Substitutions in a nanobody directed at a DUF1508 domain-containing protein

An arginine stands out from a helix of the target, a DUF1508 domain-containing protein from Micromonosporaceae, on a surface shared with neighbouring strands and loops. The binder is a 122-residue nanobody, numbered sequentially along its chain. Every structure and outcome here is a model prediction, and none comes from experiment.

Target: MIRFEARQDGSGRWRLVSRTRAGADVLAHEAGTPDLLPWRQAVEWLRRGGGEVEVVGTPVEHFHWVLHAADGTVVAESPAVHRDPAVCRIAFTNAERAARTVFGGLREPQASGGRLTRHPARLS

Starting binder: EVQLQASGGGFVQPGGSLRLSCAASGATSDDYVMGWFRQAPGKEREFVSAIVIGSRTIHYYADSVKGRFTISRDNSKNTVYLQMNSLRAEDTATYYCAWDDAYGGFSESAYWGQGTQVTVSS

Co-folded model of the target and the binder:
Amino acid sequence: MIRFEARQDGSGRWRLVSRTRAGADVLAHEAGTPDLLPWRQAVEWLRRGGGEVEVVGTPVEHFHWVLHAADGTVVAESPAVHRDPAVCRIAFTNAERAARTVFGGLREPQASGGRLTRHPARLS
Amino acid sequence: EVQLQASGGGFVQPGGSLRLSCAASGATSDDYVMGWFRQAPGKEREFVSAIVIGSRTIHYYADSVKGRFTISRDNSKNTVYLQMNSLRAEDTATYYCAWDDAYGGFSESAYWGQGTQVTVSS
């Protein structure tokens, strides 16, 4: 089960969480910068794509991904839990899918007639 | 509960080929990742290859195996294969299959098989 958690105090703190048999895995969270976007804006980059992902770290310190908006602003990150950069890229792909699952209707609050299931995932 | 059965390991000369298989039982999710990791004696477990299953199928490879290894899936079964060609001594390791239905990609919630030994030696 995928859950979205955001603080309602305007801080811009949020996380996208997968609940599993082992507890909870944090898939994505707010950027580690002091100048945070509102969470809806940050999550939209993860859901729609068009940003640029960077895998950061080493095998010893582990890897995390950092997502940049088109203007270079850091909009989202993952925890540094992956020992391999390819596994970290897989984790980013899954975070995108999770965001599309949870927020599929946010960009279309029914301005276009309410077909919620016309995601890119239906093209294949 | 997912259970994984890996097989296909063995002894092979450098330049040879092997095919590993991993069958997952008890898995019911339509969206998942399966993959292969390996661990040589005295070394950390390392990523080899993965296949992401969902509306699209995506294949991943560690740089050290690209062009030599191919991951594939039996469409009728929860079984993945790793075709290993042009094997080298440094490919000697215990190969572990992993399955994860979490969106985190082989997180702490992943299921692991007991492994199958691959030995590349002349």

That arginine is the target's Arg97. In the starting model, the binder's CDR3 residue Tyr103 lies beside it, while framework residues Phe47 and Tyr60 cover the helix around the target's Ile90. Each candidate is compared with the running best, initially this design.

If Y103P is made, the binder is predicted to bind worse. The CDR3 tyrosine rests against the target's Ile2, Leu27, Asn94, Arg97 and Ala98, and its backbone hydrogen-bonds to Asn94. With proline, the binder cannot be placed reliably, plausibly because the aromatic surface is gone and the backbone is constrained.

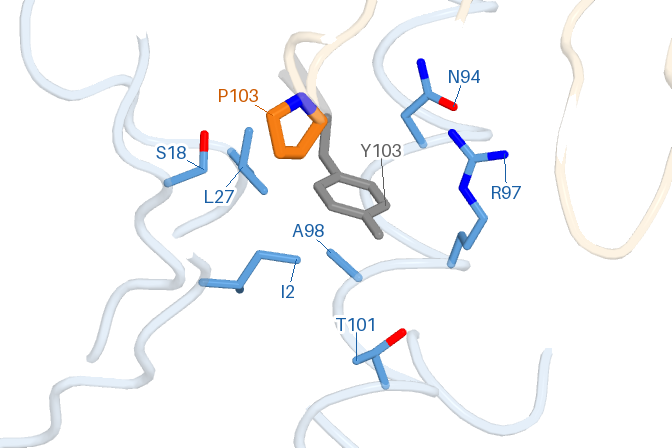
Y103P, with the old side chain in gray, the new one in orange and target residues including Ile2, Asn94 and Arg97 in blue. Here and below, any dashes link polar atoms that lie close in one sampled model; the text counts only contacts that most of the models share.

With G105I, the binder is expected to grip the target better. The CDR3 glycine only grazes the target's Val87, Ile90 and Asn94, whereas isoleucine sits against His82 and Ala91. Binder residues Ala102, Tyr103 and Gly104 also gain hydrogen bonds to the target's Arg97, Thr101 and Asn94, respectively. The branched nonpolar side chain probably fills vacant space and steadies the loop. G105I is carried forward.

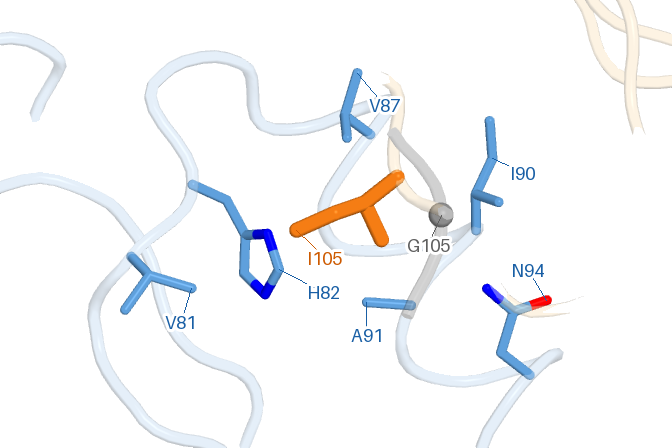
G105I with the target's His82, Val87, Ile90, Ala91 and Asn94.

When G104R/I105S is introduced, predicted binding is weakened. Arg104 exchanges glycine's backbone bond to the target's Asn94 for a hydrogen bond to Thr20 and a salt bridge with Asp25. Ser105 touches the target's Ile90 and Ala91 but leaves His82, and binder residues Ser109 and Tyr111 lose contacts with the target's Arg21. The new polar pairings apparently do not repay these losses, though neither substitution is isolated.

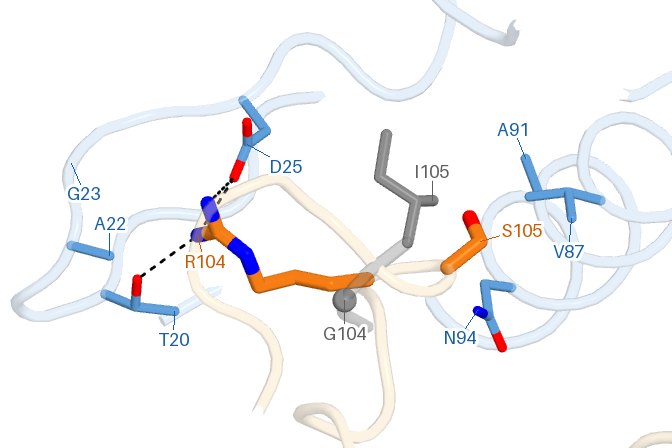
G104R/I105S with the target's Thr20, Asp25, Ala91 and Asn94.

A102D is a predicted regression from the running best. The CDR3 alanine bonds through its backbone to the target's Arg97, while aspartate only brushes that residue, Ser18, Thr20 and Asn94. Binder Ile105 shifts from the target's His82 toward Ile90, and binder residues Gly104 and Phe37 lose their holds on Asn94 and Val87. In this setting the added charge seems to disturb the loop without finding a partner.

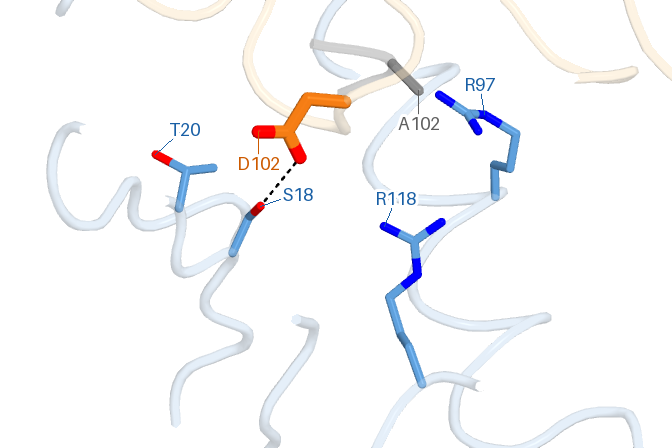
A102D with the target's Ser18, Thr20 and Arg97.

Introduced into the running best, V52Q/Y103E produces a large loss in computed binding. Val52 in CDR2 is only marginally in contact with the target's Arg97, but Tyr103 is well embedded and now hydrogen-bonds to Thr101. No dependable arrangement emerges for the candidate. Putting a carboxylate in a partly nonpolar site is the likelier cause, although the glutamine may contribute.

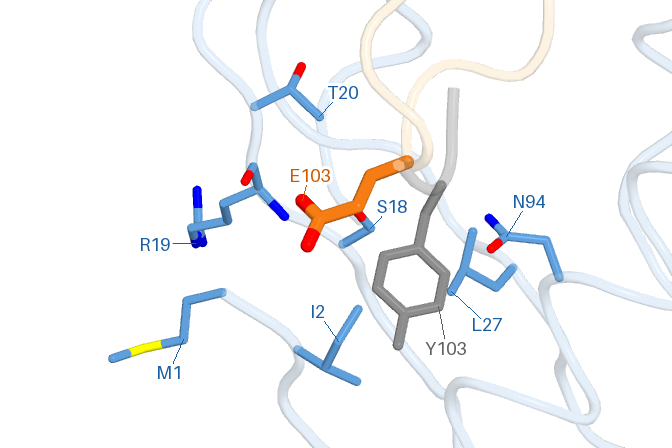
Y103E with the target's Ile2, Ser18, Leu27 and Asn94.

Y103D/Y111R pushes predicted binding sharply downward. It removes both the ring beside the target's helix and CDR3 Tyr111, which lies against the target's Arg21 and hydrogen-bonds to it. The resulting model is too uncertain to read. An arginine facing Arg21 could be repelled, but this pair cannot show that.

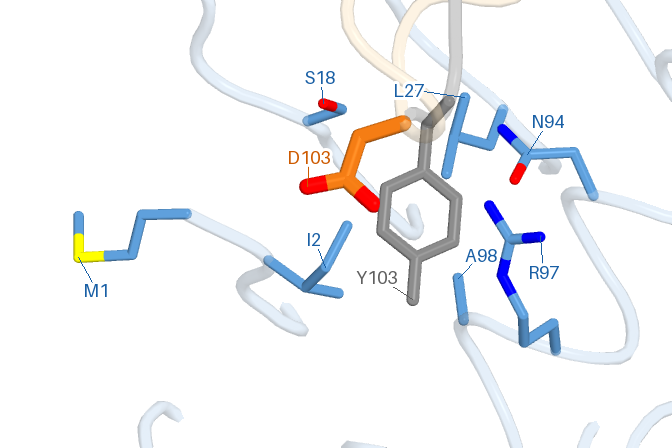
Y103D with the target's Ile2, Asn94, Arg97 and Ala98.

If V52E/S109L is made, the binder is expected to bind far worse. Beforehand, Val52 skims the target's Arg97 and CDR3 Ser109 bonds through its backbone to Arg21. Afterwards the binder has no well-defined position. Either a charge near the helix or extra bulk beside the target's loop could be responsible.

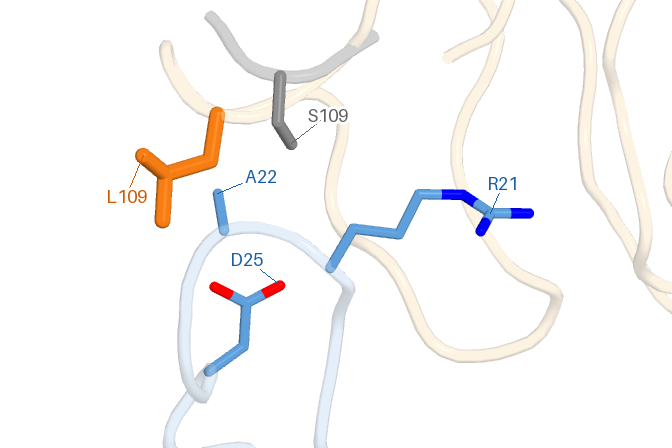
S109L with the target's Arg21, Ala22 and Asp25.

With Y103I/A110Y, the modelled grip is much poorer. Isoleucine retains nonpolar character but lacks the flat ring and the hydroxyl that can reach the target's Thr101. The small CDR3 Ala110, just within reach of the target's Arg21, becomes bulky. The placement is unreliable, and the two effects cannot be separated.

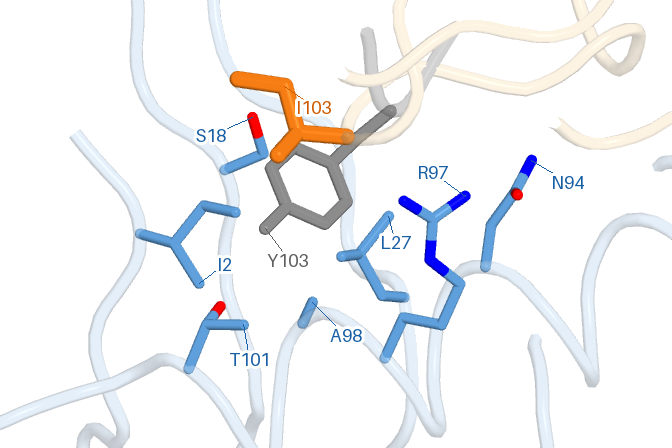
Y103I with the target's Ile2, Arg97, Ala98 and Thr101.

When Y103D is introduced alone, predicted binding is greatly weakened. The complex is again unresolved, so this substitution suffices for the kind of loss seen with Y103D/Y111R. A short, charged side chain presumably cannot replace a ring spanning the target's Ile2 and Ala98, even with Arg97 nearby.

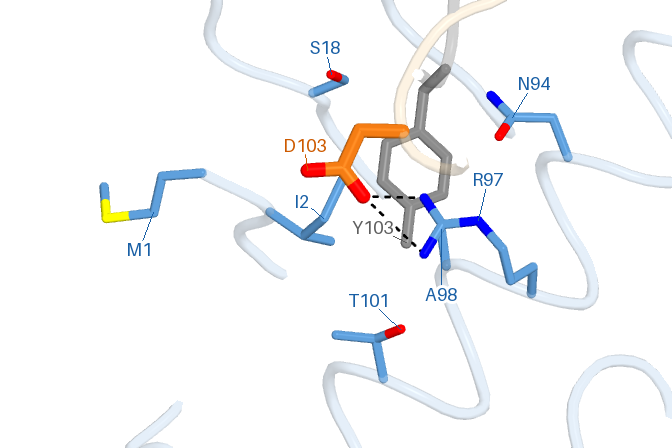
Y103D with the target's Ile2, Asn94, Arg97 and Thr101.

I58R is a predicted improvement on the running best. This CDR2 position is peripheral: isoleucine lightly touches the target's Thr93 and Arg97, and arginine only Thr93. Binder Val52 settles against the target's Ile90, while binder Phe37 leaves Val87. These contacts do not clearly explain the gain. I58R is carried forward.

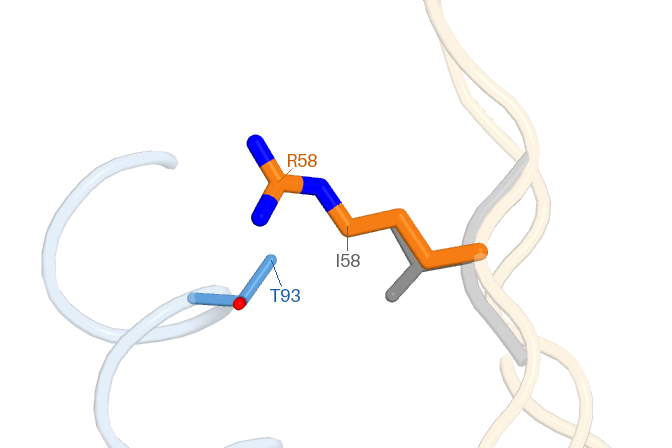
I58R with the target's Thr93, the old binder superimposed on the new pose.

D31Y produces a loss in predicted binding. The CDR1 aspartate is at the fringe of the target's Arg97, and tyrosine lies more fully against it. However, binder Ile53 loses its backbone bond to Arg97, and binder Tyr103 no longer rests against the target's Thr101. In this background, the new contact may come at the expense of existing ones.

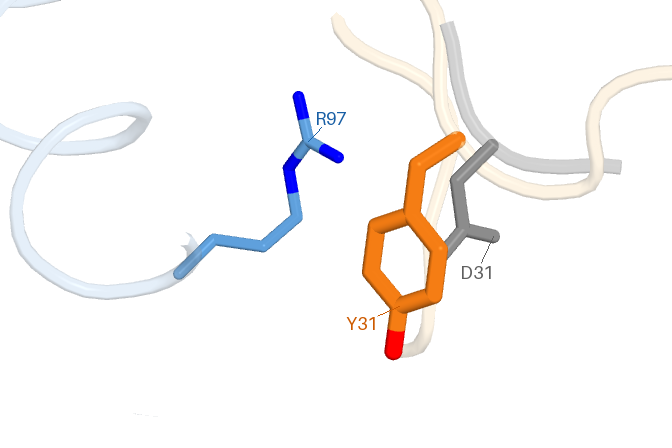
D31Y with the target's Arg97.

A102D, now in the presence of Arg58, pushes computed binding far downward. Alanine's contacts with the target's Arg97 give way to a hydrogen bond to Ser18 and contact with Thr20, which leaves the carboxylate close to the target's like-charged Asp25. Binder residues Ile53 and Gly104 lose backbone bonds to the helix. Repulsion and loop rearrangement probably outweigh the new nonpolar contacts of binder Tyr103 and Ile105.

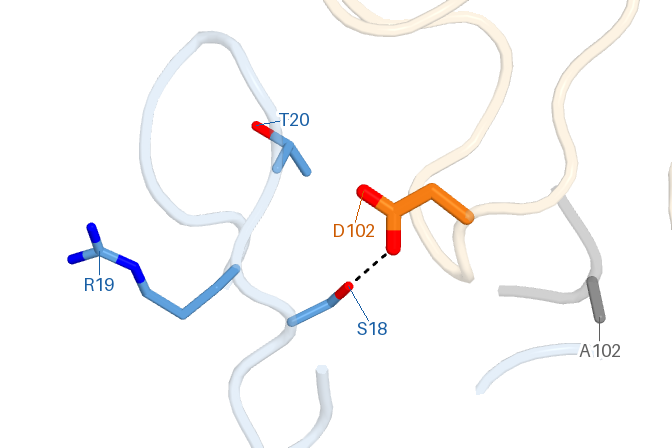
A102D with the target's Ser18, Arg19 and Thr20, the old binder superimposed on the new pose.

If Y103R/A110V is made, the binder is predicted to bind far worse. Arg103 still touches the target's Ile2 and gains a backbone bond to Ser18, but it gives up Arg97, Ala98 and Thr101. Binder Ile53 and Ala102 also lose contacts with Arg97. Val110 preserves alanine's backbone bond to the target's Arg21, so suspicion falls on position 103, without proof.

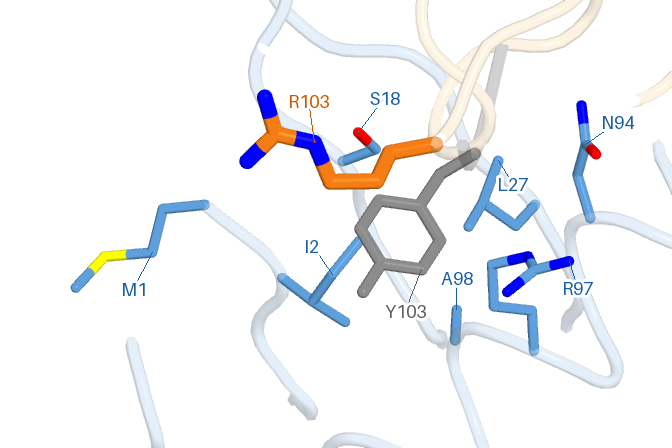
Y103R with the target's Ile2, Ser18, Arg97 and Ala98.

With Y103T, the binder is expected to grip worse. Threonine keeps the target's Ile2 and Ala98 and hydrogen-bonds to Ser18, but no longer reaches Arg97 or Thr101. Binder Ala102 gains a backbone bond to the target's Asn94, while binder Ile53 and Ser109 lose contacts with Arg97 and Thr20. A small side chain appears to fill only part of the site.

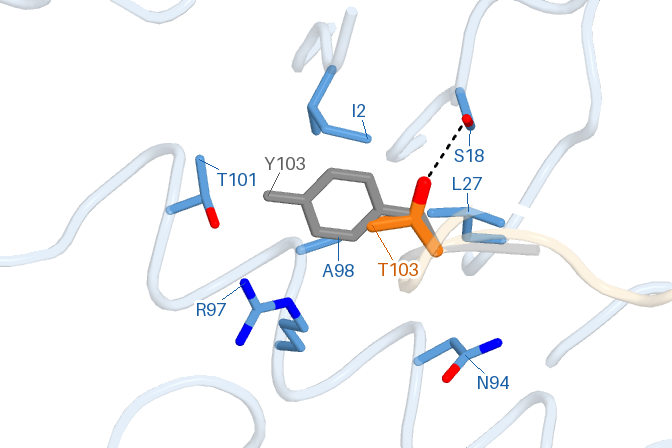
Y103T with the target's Ile2, Ser18, Ala98 and Thr101.

When Y103W/A110Y is introduced, modelled binding is severely weakened. Tryptophan is aromatic but wider than tyrosine and has no hydroxyl for the target's Thr101, while Tyr110 enlarges a residue whose backbone bonds to Arg21. The prediction settles on no trustworthy complex. Crowding at either position is possible.

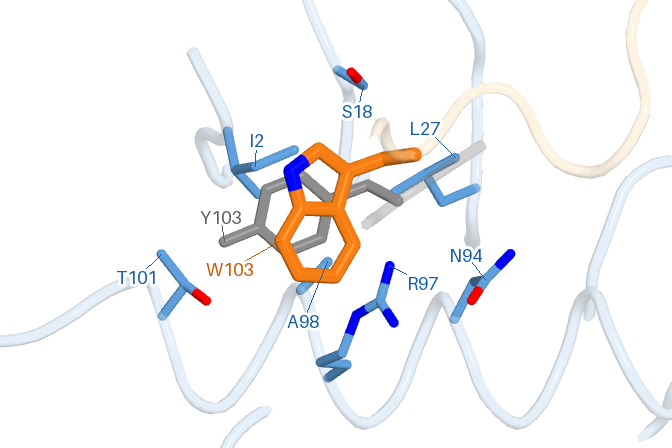
Y103W with the target's Ile2, Leu27, Arg97 and Thr101.

D101S/A102D is a predicted improvement on the running best. Position 101 in CDR3 makes no lasting target contact as either residue, but Asp102 now forms a salt bridge with the target's Arg97 in place of alanine's contacts. Binder Tyr103 regains the target's Asn94, although it lies less closely against Thr101, and binder Val52 and Ile53 lose helix contacts. Because A102D alone fares far worse in the same background, removing the adjacent negative charge plausibly lets Asp102 turn toward Arg97. D101S is untested alone, and both substitutions are carried forward.

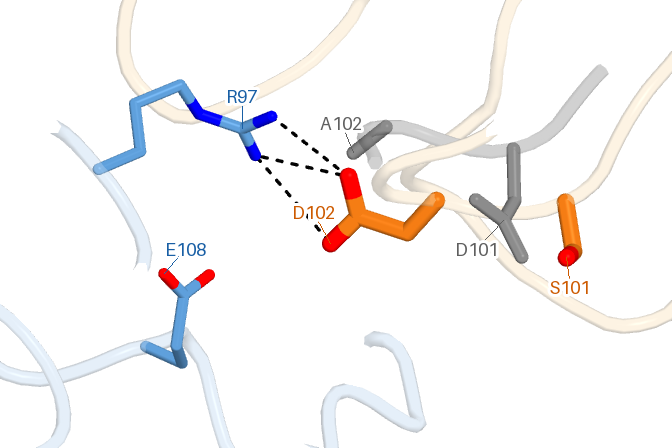
D101S/A102D with the target's Arg97 and Glu108.

Introduced into the running best, D31Y/S109G produces a gain in predicted binding. Asp31 has no persistent target contact here, and Tyr31 only brushes the target's Arg97. Gly109 keeps serine's backbone bond to the target's Arg21 while dropping the contact with Thr20, and binder Val52 returns to the target's Ile90. Glycine may ease the loop's fit, or the altered CDR3 may accommodate Tyr31, but the contacts do not decide between these. Both substitutions are kept.

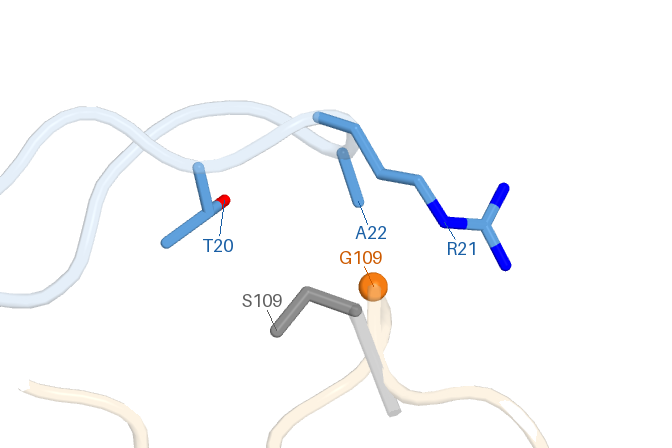
S109G with the target's Thr20, Arg21 and Ala22.

The best design overall carries D31Y/I58R/D101S/A102D/G105I/S109G. It is predicted to bind far better than the starting design, with a confidently modelled interface.

Final binder: EVQLQASGGGFVQPGGSLRLSCAASGATSDYYVMGWFRQAPGKEREFVSAIVIGSRTRHYYADSVKGRFTISRDNSKNTVYLQMNSLRAEDTATYYCAWDSDYGIFSEGAYWGQGTQVTVSS

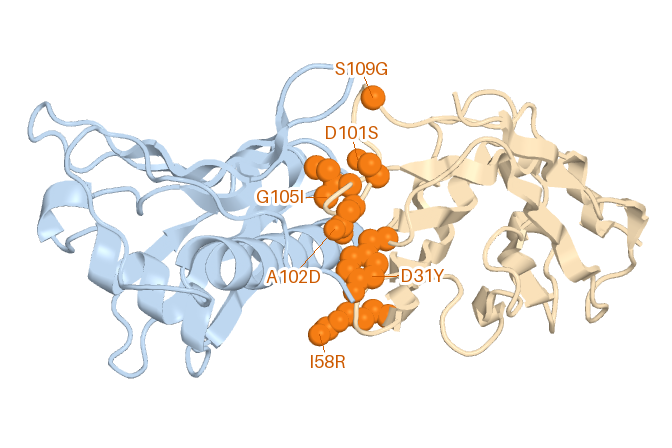
The final complex, with the target in pale blue, the binder in pale orange and side chains that differ from the start as orange spheres.

Against this target, the predictions favor tyrosine at binder position 103, spanning the target's Ile2, Asn94, Arg97 and Ala98 and hydrogen-bonding to Thr101. Every candidate that replaces it fares worse. They also favor a branched nonpolar residue at 105 against the target's His82 and Ala91, and aspartate at 102 paired with Arg97, provided serine replaces the aspartate at 101. The best model has small residues at 104, 109 and 110, whose backbones bond to the target's Asn94 and Arg21, with binder Ser107 meeting Asp25 and binder Tyr111 meeting Arg21.

Outside CDR3, binder Phe47, Val52 and Tyr60 cover the helix, and Arg58 is favored beside the target's Thr93. Binder Glu44 pairs with the target's Arg83, though it is never varied, nor are Phe47 and Tyr60. The predictions argue against charge at 103, adjacent aspartates at 101 and 102, and a carboxylate near the target's Asp25. Polar residues at 52 and bulky ones at 104, 109 or 110 warrant caution, although that evidence comes only from paired substitutions.